# Substitutions in an antibody Fv modelled against a PqqD family protein

Target, an Enterocloster PqqD family protein: MQEEKEAKVVMLRNGENVSVSCWNVDLPGLAMMLGVFAGTVATEAIKRGMSVDDVKDAMLDIFLASTARLDERAVEEIINGNTVL

Starting Fv: VH: EVQLQESGPSLVKPSQTLSLTCSVTGDSILFGVWSWIRKFPGNKLEYMGYILTPGIILYHPSLKSRISITRDTSKNQYYLQLNSVTTEDTATYYCASFLGDVWGAGTTVTVSS VL: DIVLTQSPATLSVTPGDSVSLSCRASQSVGSLLHWYQQKSHESPRLLIKYASTRASGIPSRFSGSGSGTDFTLSINSVETEDFGMYFCQQFSSGNITFGGGTKLEIK

Predicted structure:
């Protein structure tokens, strides 16, 4: 009998440093968690007085800045199994 | 309303370190991505790099070995250091939001003996 | 580096003319391209976001089009305050780069 395992993502912030730990995740599950978290961040920003357009602009900036290092070499390393996702 | 203002020296000698400060008012730098851009004589723009957090920074590849962008969230400021400058680093330096919807006024830095 | 080639280098026009400025990328950038205006002794000003969306406060005579490698900034009925430099900027994966600029000047 195989026990069902819960997927978990934990982010810990200590000052300027953020770490992420994942257990039992797969790509569809990570995509769902990303969407829920993006909505949570947006809601908090709106509560603090940001307009919807400003929130969307800021979140797009964060996404683009966080993924900017993905280039042809990084992709090649990932495909060849040199980098763990 | 967000405003950015550069400060620092206008003259730096070759081989020294150029240090600039961007002061941000009207919003916290915690929720945003902040950049340095320079304009050379002849109207050529170069995107030098940006900071979101100390763990998410991007530098122009030609500057990687000598550039540092840092921030101090308690002062709502972020900084540029460019080491080992030459006369080719003479430019107007701008702080700006990530993709340029807000720019500072710019500060002209001359690298000369 | 993705190279952005702007043409023409200089465009001389009479106020009231309609013009198009070209930006061509060395590889596809999708729609991740902005247009800026810079007048003498001023900081750059964002005109067009994501190839085609006017930034806040930009007059409707400015419009952008294109995707992939070929992009156009159009100015319908140029006004005297429009003269200056125009730059494209790409921000797809990898490095962020600017084009060399187009100078819009009075004929």
């Amino acid at each position: 009998m195989q026990e069902e395992k819960e997927a978990k993502v934990v982010m810990l912030r200590n000052g300027e440093n953020v770490s992420v730990s994942c257990w039992n995740v797969d790509l569809p599950g990570l995509a769902m968690m990303l969407g829920v978290f993006a909505g949570t961040v947006a809601t908090e920003a709106i509560k603090r007085g940001m307009s919807v357009d400003d929130v969307k602009d800021a979140m797009l900036d964060i996404f683009l800045a966080s993924t900017a290092r993905l280039d042809e070499r990084a992709v090649e390393e990932i495909i060849n199994g040199n980098t763990v996702l | 309303e967000v405003q950015l203002q550069e400060s620092g020296p206008s003259l730096v000698k070759p081989s020294q370190t150029l240090s600039l400060t961007c002061s941000v008012t009207g919003d916290s730098i915690l929720f945003g991505v902040w950049s340095w851009i320079r304009k050379f004589p002849g109207n050529k723009l170069e995107y030098m790099g940006y900071i979101l957090t100390p763990g998410i920074i991007l530098y122009h590849p030609s500057l990687k070995s000598r550039i540092s962008i840092t921030r101090d969230t308690s002062k709502n400021q972020y900084y540029l250091q460019l080491n080992s400058v030459t006369t080719e680093d003479t430019a107007t330096y701008y702080c700006a939001s990530f993709l340029g919807d807000v720019w500072g006024a710019g500060t002209t830095v001359t690298v000369s003996s | 580096d993705i190279v952005l080639t702007q043409s023409p280098a200089t465009l001389s026009v009479t106020p009231g003319d309609s013009v198009s400025l070209s930006c061509r990328a060395s590889q596809s950038v999708g729609s991740l391209l902005h247009w800026y205006q810079q007048k003498s002794h001023e900081s750059p000003r964002l005109l067009i976001k994501y190839a085609s969306t006017r930034a806040s406060g930009i007059p409707s005579r400015f419009s952008g089009s294109g995707s992939g490698t070929d992009f156009t900034l159009s100015i319908n009925s140029v006004e005297t305050e429009d003269f200056g430099m125009y730059f494209c900027q790409q921000f797809s994966s990898g490095n962020i780069t600017f084009g060399g600029g187009t100078k819009l000047e009075i004929k």

Binder residues are labelled HC (heavy chain) or LC (light chain) and numbered sequentially along each chain; unlabelled residues belong to the target. All structures and binding outcomes here were computed, and none was measured in an assay.

The site was largely helical. HC Phe31 lay against Ala45, Met50, Ala58 and Ile62, while HC Val33, HC Tyr50, HC Phe98, LC Tyr50 and LC Phe91 covered the stretch from Leu60 to Ala65. At the edges, HC Arg71 formed a salt bridge with the loop residue Glu16, and LC Lys49 formed one with Asp57. Each trial modified the parent, meaning the best design so far.

## 1. HC P54E and HC I57T

HC P54E with HC I57T probably left the binder holding the target more tightly. In CDR-H2, HC Pro54 had only rested against Glu16. Glutamate kept that contact and added hydrogen bonds to the Glu16 backbone and to Asn17, plausibly helped by the backbone NH that proline lacks. HC Thr53 also gained hydrogen bonds to Glu16, and HC Phe31 reached Met59, although HC Thr57 lost the isoleucine's backbone bond to Arg69. The pair was carried forward as the parent.

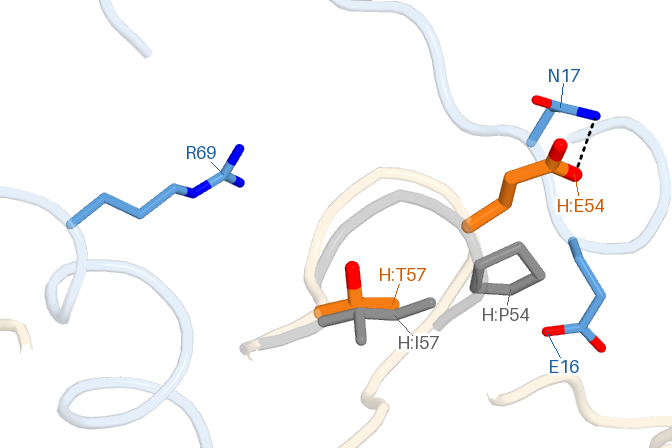
HC P54E and HC I57T near Glu16, Asn17 and Arg69, with old side chains gray, new ones orange and target residues blue. In every panel, a dashed line is a polar contact in that particular model; the text counts only contacts that most of the models share.

## 2. HC G55E and HC D101R

The sequence containing HC G55E and HC D101R was predicted to bind about as tightly as the parent. HC Asp101 in CDR-H3 had made no lasting contact, whereas arginine formed salt bridges with Asp57 and Asp61. However, HC Glu55 found no partner, HC Thr53 lost its bonds to Glu16, and HC Glu54 sat near that residue's like charge. Gains and losses may have cancelled, and the parent was retained.

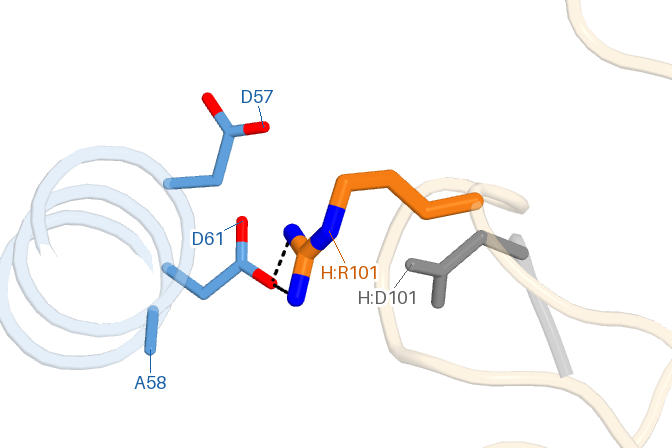
HC D101R beside Asp57, Ala58 and Asp61.

## 3. LC Y50F and LC G94P

The modelled complex carrying LC Y50F and LC G94P was much weaker than the parent's. LC Tyr50 had lain against Leu60, and LC Gly94 in CDR-L3 had hydrogen-bonded to the Ala68 backbone. The variant could not be placed reliably. Proline may have distorted that loop, though the lost tyrosine hydroxyl could also have mattered.

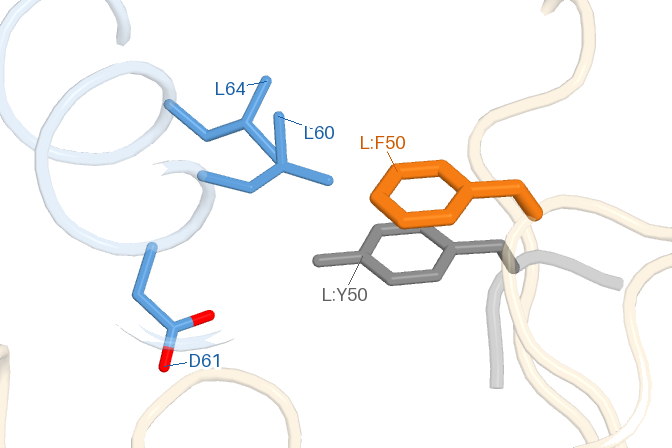
LC Y50F beside Leu60, Asp61 and Leu64.

## 4. HC F31V and HC T53V

For predicted binding, HC F31V with HC T53V was strongly detrimental, and no dependable arrangement emerged. Valine was probably too short to span the five target residues beneath HC Phe31 in CDR-H1. It also lacked the hydroxyl of HC Thr53, which had hydrogen-bonded to Glu16.

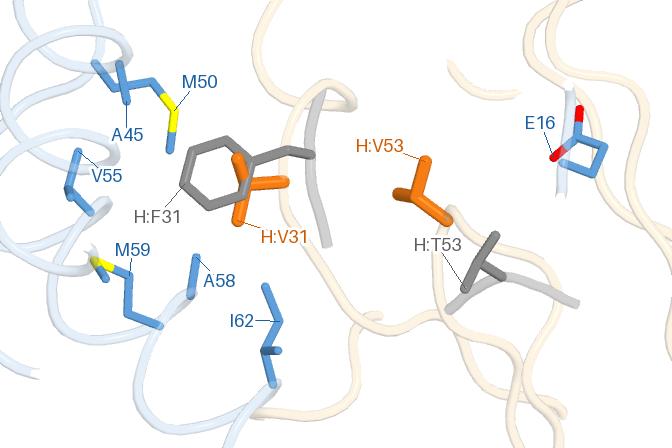
HC F31V and HC T53V with Glu16, Ala45, Met50, Ala58 and Ile62.

## 5. HC L58P and LC S93H

Given HC L58P and LC S93H, the binder was expected to bind far worse, and its position became uncertain. Both original residues had merely grazed Ala68, so lost contacts explained little. Backbone strain from proline or crowding by histidine remained possible.

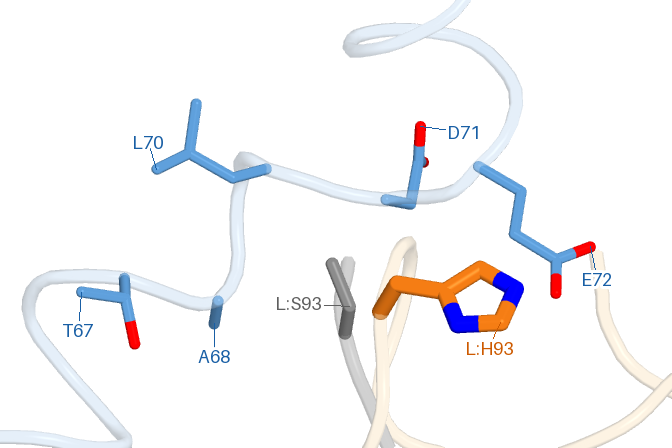
LC S93H near Thr67, Ala68 and Leu70.

## 6. HC I29Y and HC F98L

The prediction for HC I29Y with HC F98L was much poorer binding, without a settled orientation. HC Phe98 in CDR-H3 had covered Asp61 and Leu64, and leucine offered a smaller, non-aromatic surface. Tyrosine meanwhile added bulk where HC Ile29 had only brushed Arg48 and Met50. Either could have been responsible.

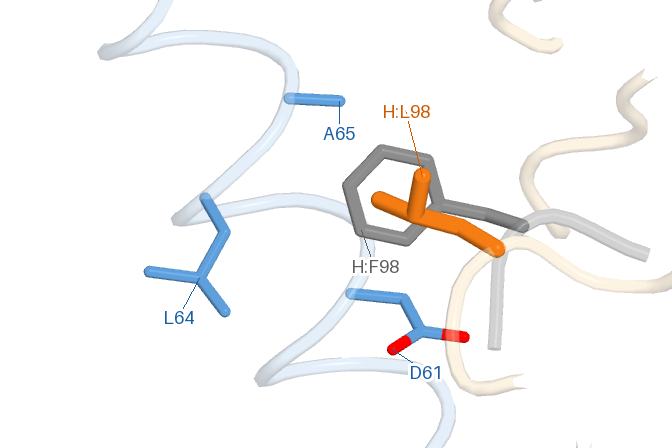
HC F98L beside Asp61, Leu64 and Ala65.

## 7. HC F31R and HC T57I

HC F31R with HC T57I probably loosened binding greatly, leaving no trustworthy model of the complex. The second substitution restored the starting residue at the fringe near Arg69. Suspicion therefore fell more on the arginine, which brought a charge to the nonpolar patch that HC Phe31 had occupied.

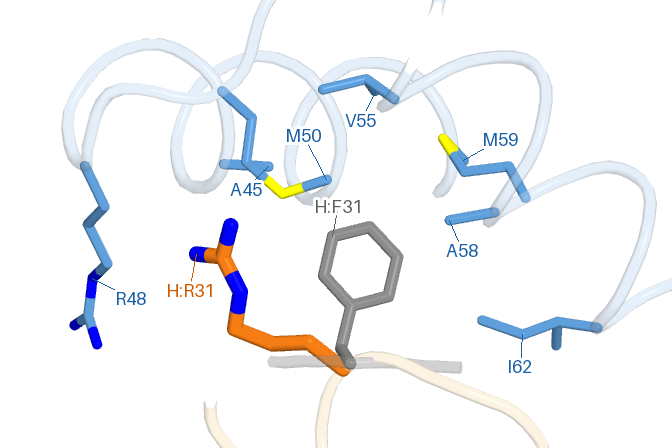
HC F31R laid onto the parent's pose, near Ala45, Arg48, Met50 and Ile62.

## 8. HC Y50G and HC L58F

The sequence containing HC Y50G and HC L58F bound far more loosely in the prediction, with its placement unresolved. HC Tyr50 had both covered Ala65 and hydrogen-bonded to its backbone, and glycine had no side chain for either role. Phenylalanine, replacing a leucine that scarcely reached Ala68, evidently did not compensate.

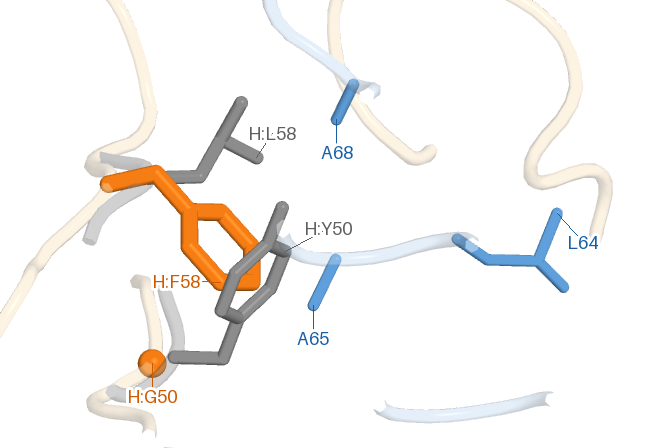
HC Y50G and HC L58F laid onto the parent's pose, near Leu64, Ala65 and Ala68.

## 9. HC G55L and LC L32R

The complex with HC G55L and LC L32R was computed to be much weaker than the parent's, and its geometry was unclear. HC Gly55 had made only glancing contact with Arg69, as had LC Leu32 with Leu64. These contacts did not explain the loss, although a charge beside the nonpolar Leu64 may have been unfavorable.

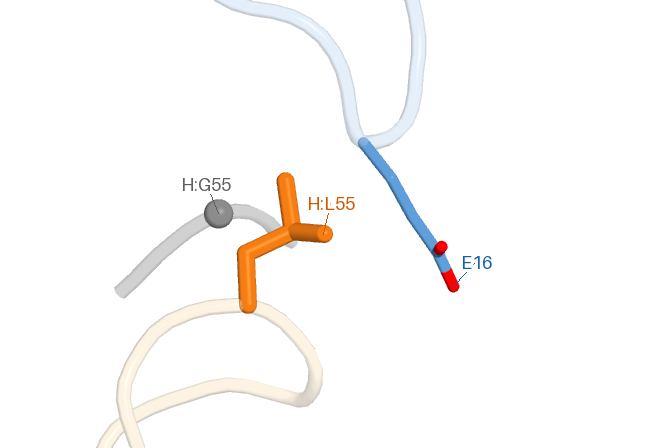
HC G55L near Glu16.

## 10. HC E54M and LC K49R

In the model, HC E54M with LC K49R was highly detrimental to binding and yielded no reliable pose. Methionine removed the polar side chain beside Asn17, where HC Glu54 had formed a hydrogen bond. Arginine preserved the charge of framework residue LC Lys49, but its larger head group may have fitted Asp57 poorly.

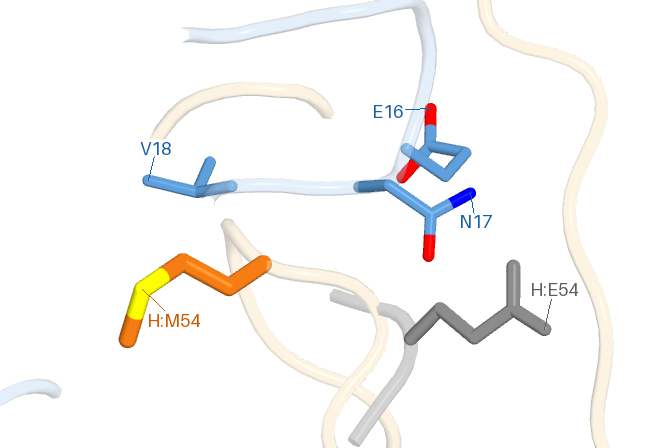
HC E54M laid onto the parent's pose, near Glu16, Asn17 and Val18.

## 11. HC F31V and HC F98W

With HC F31V and HC F98W, the binder was likely to bind much worse, and it could not be positioned with confidence. Valine again removed the ring from the patch around Met50, while tryptophan may have crowded Asp61 and Leu64. Their effects could not be separated.

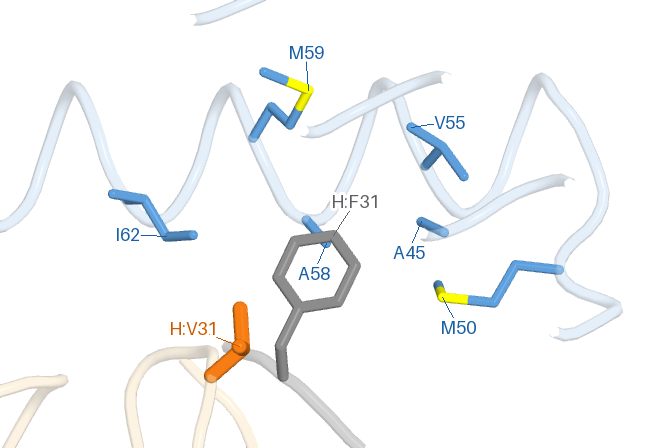
HC F31V laid onto the parent's pose, near Ala45, Met50, Ala58 and Ile62.

## 12. HC F31Y and HC G32L

HC F31Y with HC G32L gave far poorer predicted binding. HC Tyr31 kept none of the phenylalanine's steady contacts. HC Leu32 settled on Ile62, which HC Leu52 left for Ala65, and HC Leu30 took up Met50 and Ala58. HC Thr53 lost its bonds to Glu16. The added hydroxyl or the bulk replacing glycine may have forced this rearrangement.

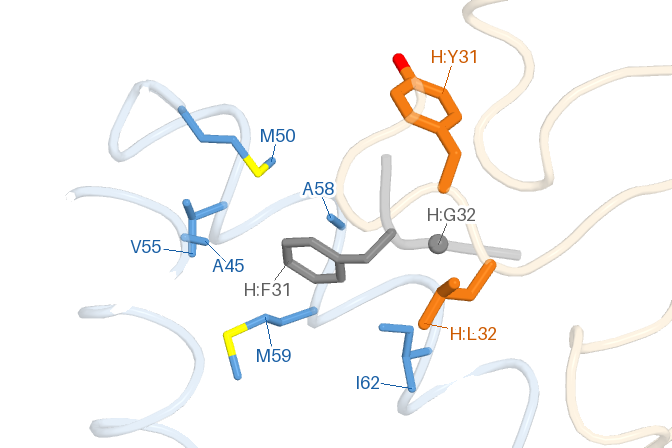
HC F31Y and HC G32L near Ala45, Met50, Ala58 and Ile62.

## 13. HC F31V and LC S93Y

HC F31V with LC S93Y probably left the binder much weaker, and no clear binding mode was found. Tyrosine added a large ring where LC Ser93 had just reached Ala68. HC F31V had now accompanied large losses with three different partners, which suggested a need for the phenylalanine without isolating it.

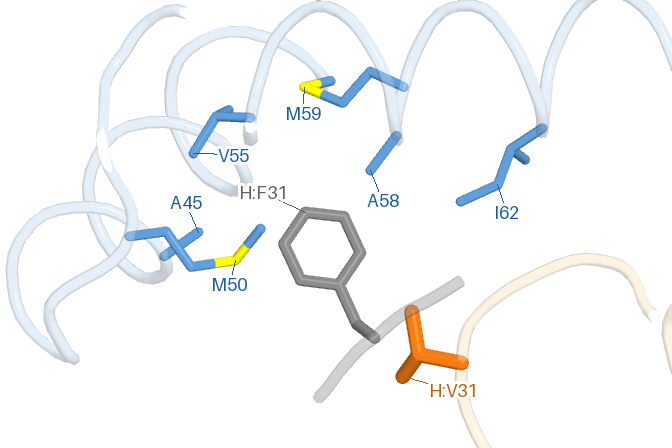
HC F31V near Ala45, Met50, Ala58 and Ile62.

## 14. HC Y50S and HC L99S

The sequence containing HC Y50S and HC L99S was predicted to bind far more loosely. HC Ser50 lost both the packing and the hydrogen bond at Ala65, presumably because its hydroxyl could not reach as far as tyrosine's. HC Ser99 gave up the leucine's contact with Asp57 and only skimmed Asp61.

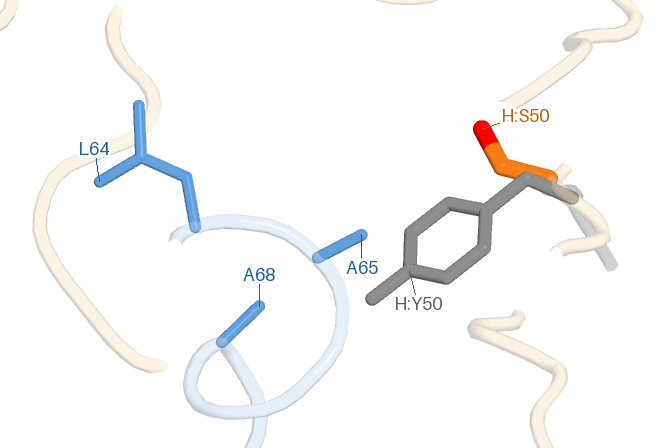
HC Y50S near Leu64, Ala65 and Ala68.

## 15. HC L52I and LC K49Y

The modelled complex with HC L52I and LC K49Y was far weaker than the parent's and poorly defined. Tyrosine could not replace the salt bridge from LC Lys49 to Asp57. Isoleucine, which branches closer to the backbone, may also have fitted Ile62 less well than HC Leu52 had.

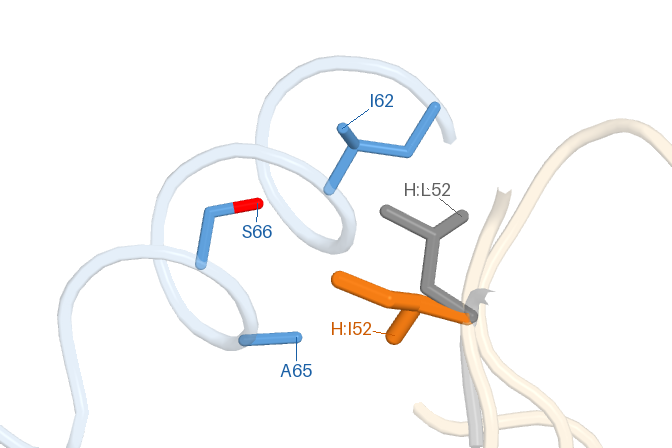
HC L52I laid onto the parent's pose, near Ile62, Ala65 and Ser66.

## 16. HC T53Y and HC T57G

For computed binding, HC T53Y with HC T57G was severely detrimental, and the binder's location was left in doubt. Tyrosine was probably too large to reproduce the hydrogen bonds from HC Thr53 to Glu16. Glycine removed little contact with Arg69 but may have made CDR-H2 more flexible.

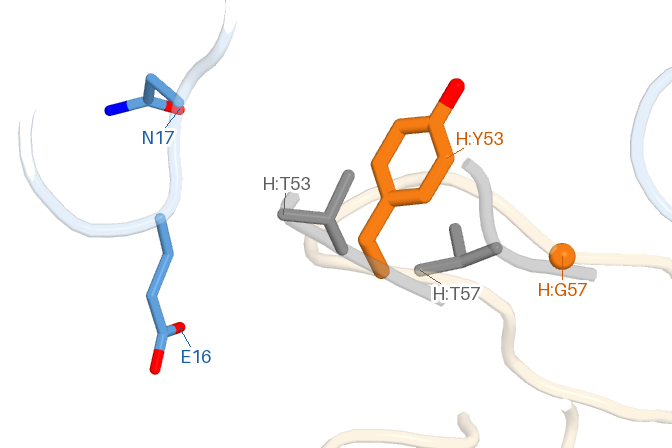
HC T53Y and HC T57G, with Glu16 and Asn17.

## 17. HC I29G and HC G55E

Given HC I29G and HC G55E, the binder was expected to bind far better. HC Glu55 lay against Asn17 and hydrogen-bonded to it, where glycine had only grazed Arg69. HC Gly29 made no lasting contact, but HC Ser28 now met Met50. The gain came despite HC Phe31 leaving Met59 and Ile62, HC Thr53 losing its bond to the Glu16 backbone, and HC Asp72 approaching that residue's like charge.

HC Glu55 had found no partner in trial 2, so its contribution seemed to depend on context, perhaps a CDR-H1 shift permitted by glycine. The pair was carried forward.

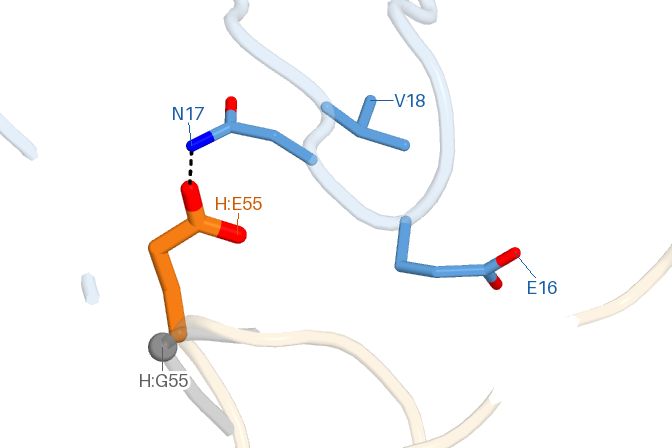
HC G55E beside Glu16, Asn17 and Val18.

## The best design

The best design carried HC I29G, HC P54E, HC G55E and HC I57T. It had a confidently modelled interface and was predicted to bind far better than the starting Fv.

Final Fv: VH: EVQLQESGPSLVKPSQTLSLTCSVTGDSGLFGVWSWIRKFPGNKLEYMGYILTEEITLYHPSLKSRISITRDTSKNQYYLQLNSVTTEDTATYYCASFLGDVWGAGTTVTVSS VL: DIVLTQSPATLSVTPGDSVSLSCRASQSVGSLLHWYQQKSHESPRLLIKYASTRASGIPSRFSGSGSGTDFTLSINSVETEDFGMYFCQQFSSGNITFGGGTKLEIK

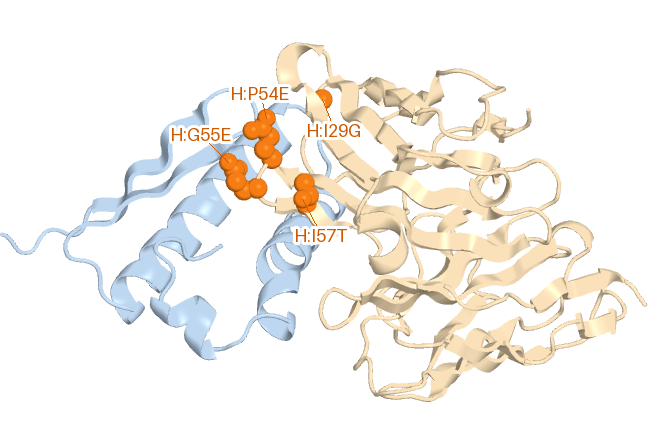
The final complex, with the target pale blue, the binder pale orange and side chains differing from the start as orange spheres.

## What the target wants from a binder

Because substitutions came in pairs, preferences at single positions remained inferences. On the helical surface, the predictions favored aromatic and nonpolar side chains: HC Phe31 against Val41, Ala45, Met50 and Ala58, HC Val33 and HC Leu52 on Ile62, and HC Phe98, LC Tyr50 and LC Phe91 around Leu64. HC Tyr50 supplied both a ring and a hydrogen bond at Ala65.

At the edges, they favored polar partners: HC Glu54 pairing with the Glu16 backbone, HC Glu55 bonding to Asn17, and salt bridges from HC Arg71 to Glu16 and from LC Lys49 to Asp57. Extra salt bridges from HC Arg101 brought no net gain in the pair tested.

The predictions disfavored variants that replaced HC Phe31 or HC Phe98, shortened HC Tyr50, swapped HC Thr53 for valine or tyrosine, altered LC Lys49, or put proline or bulky side chains near Ala68.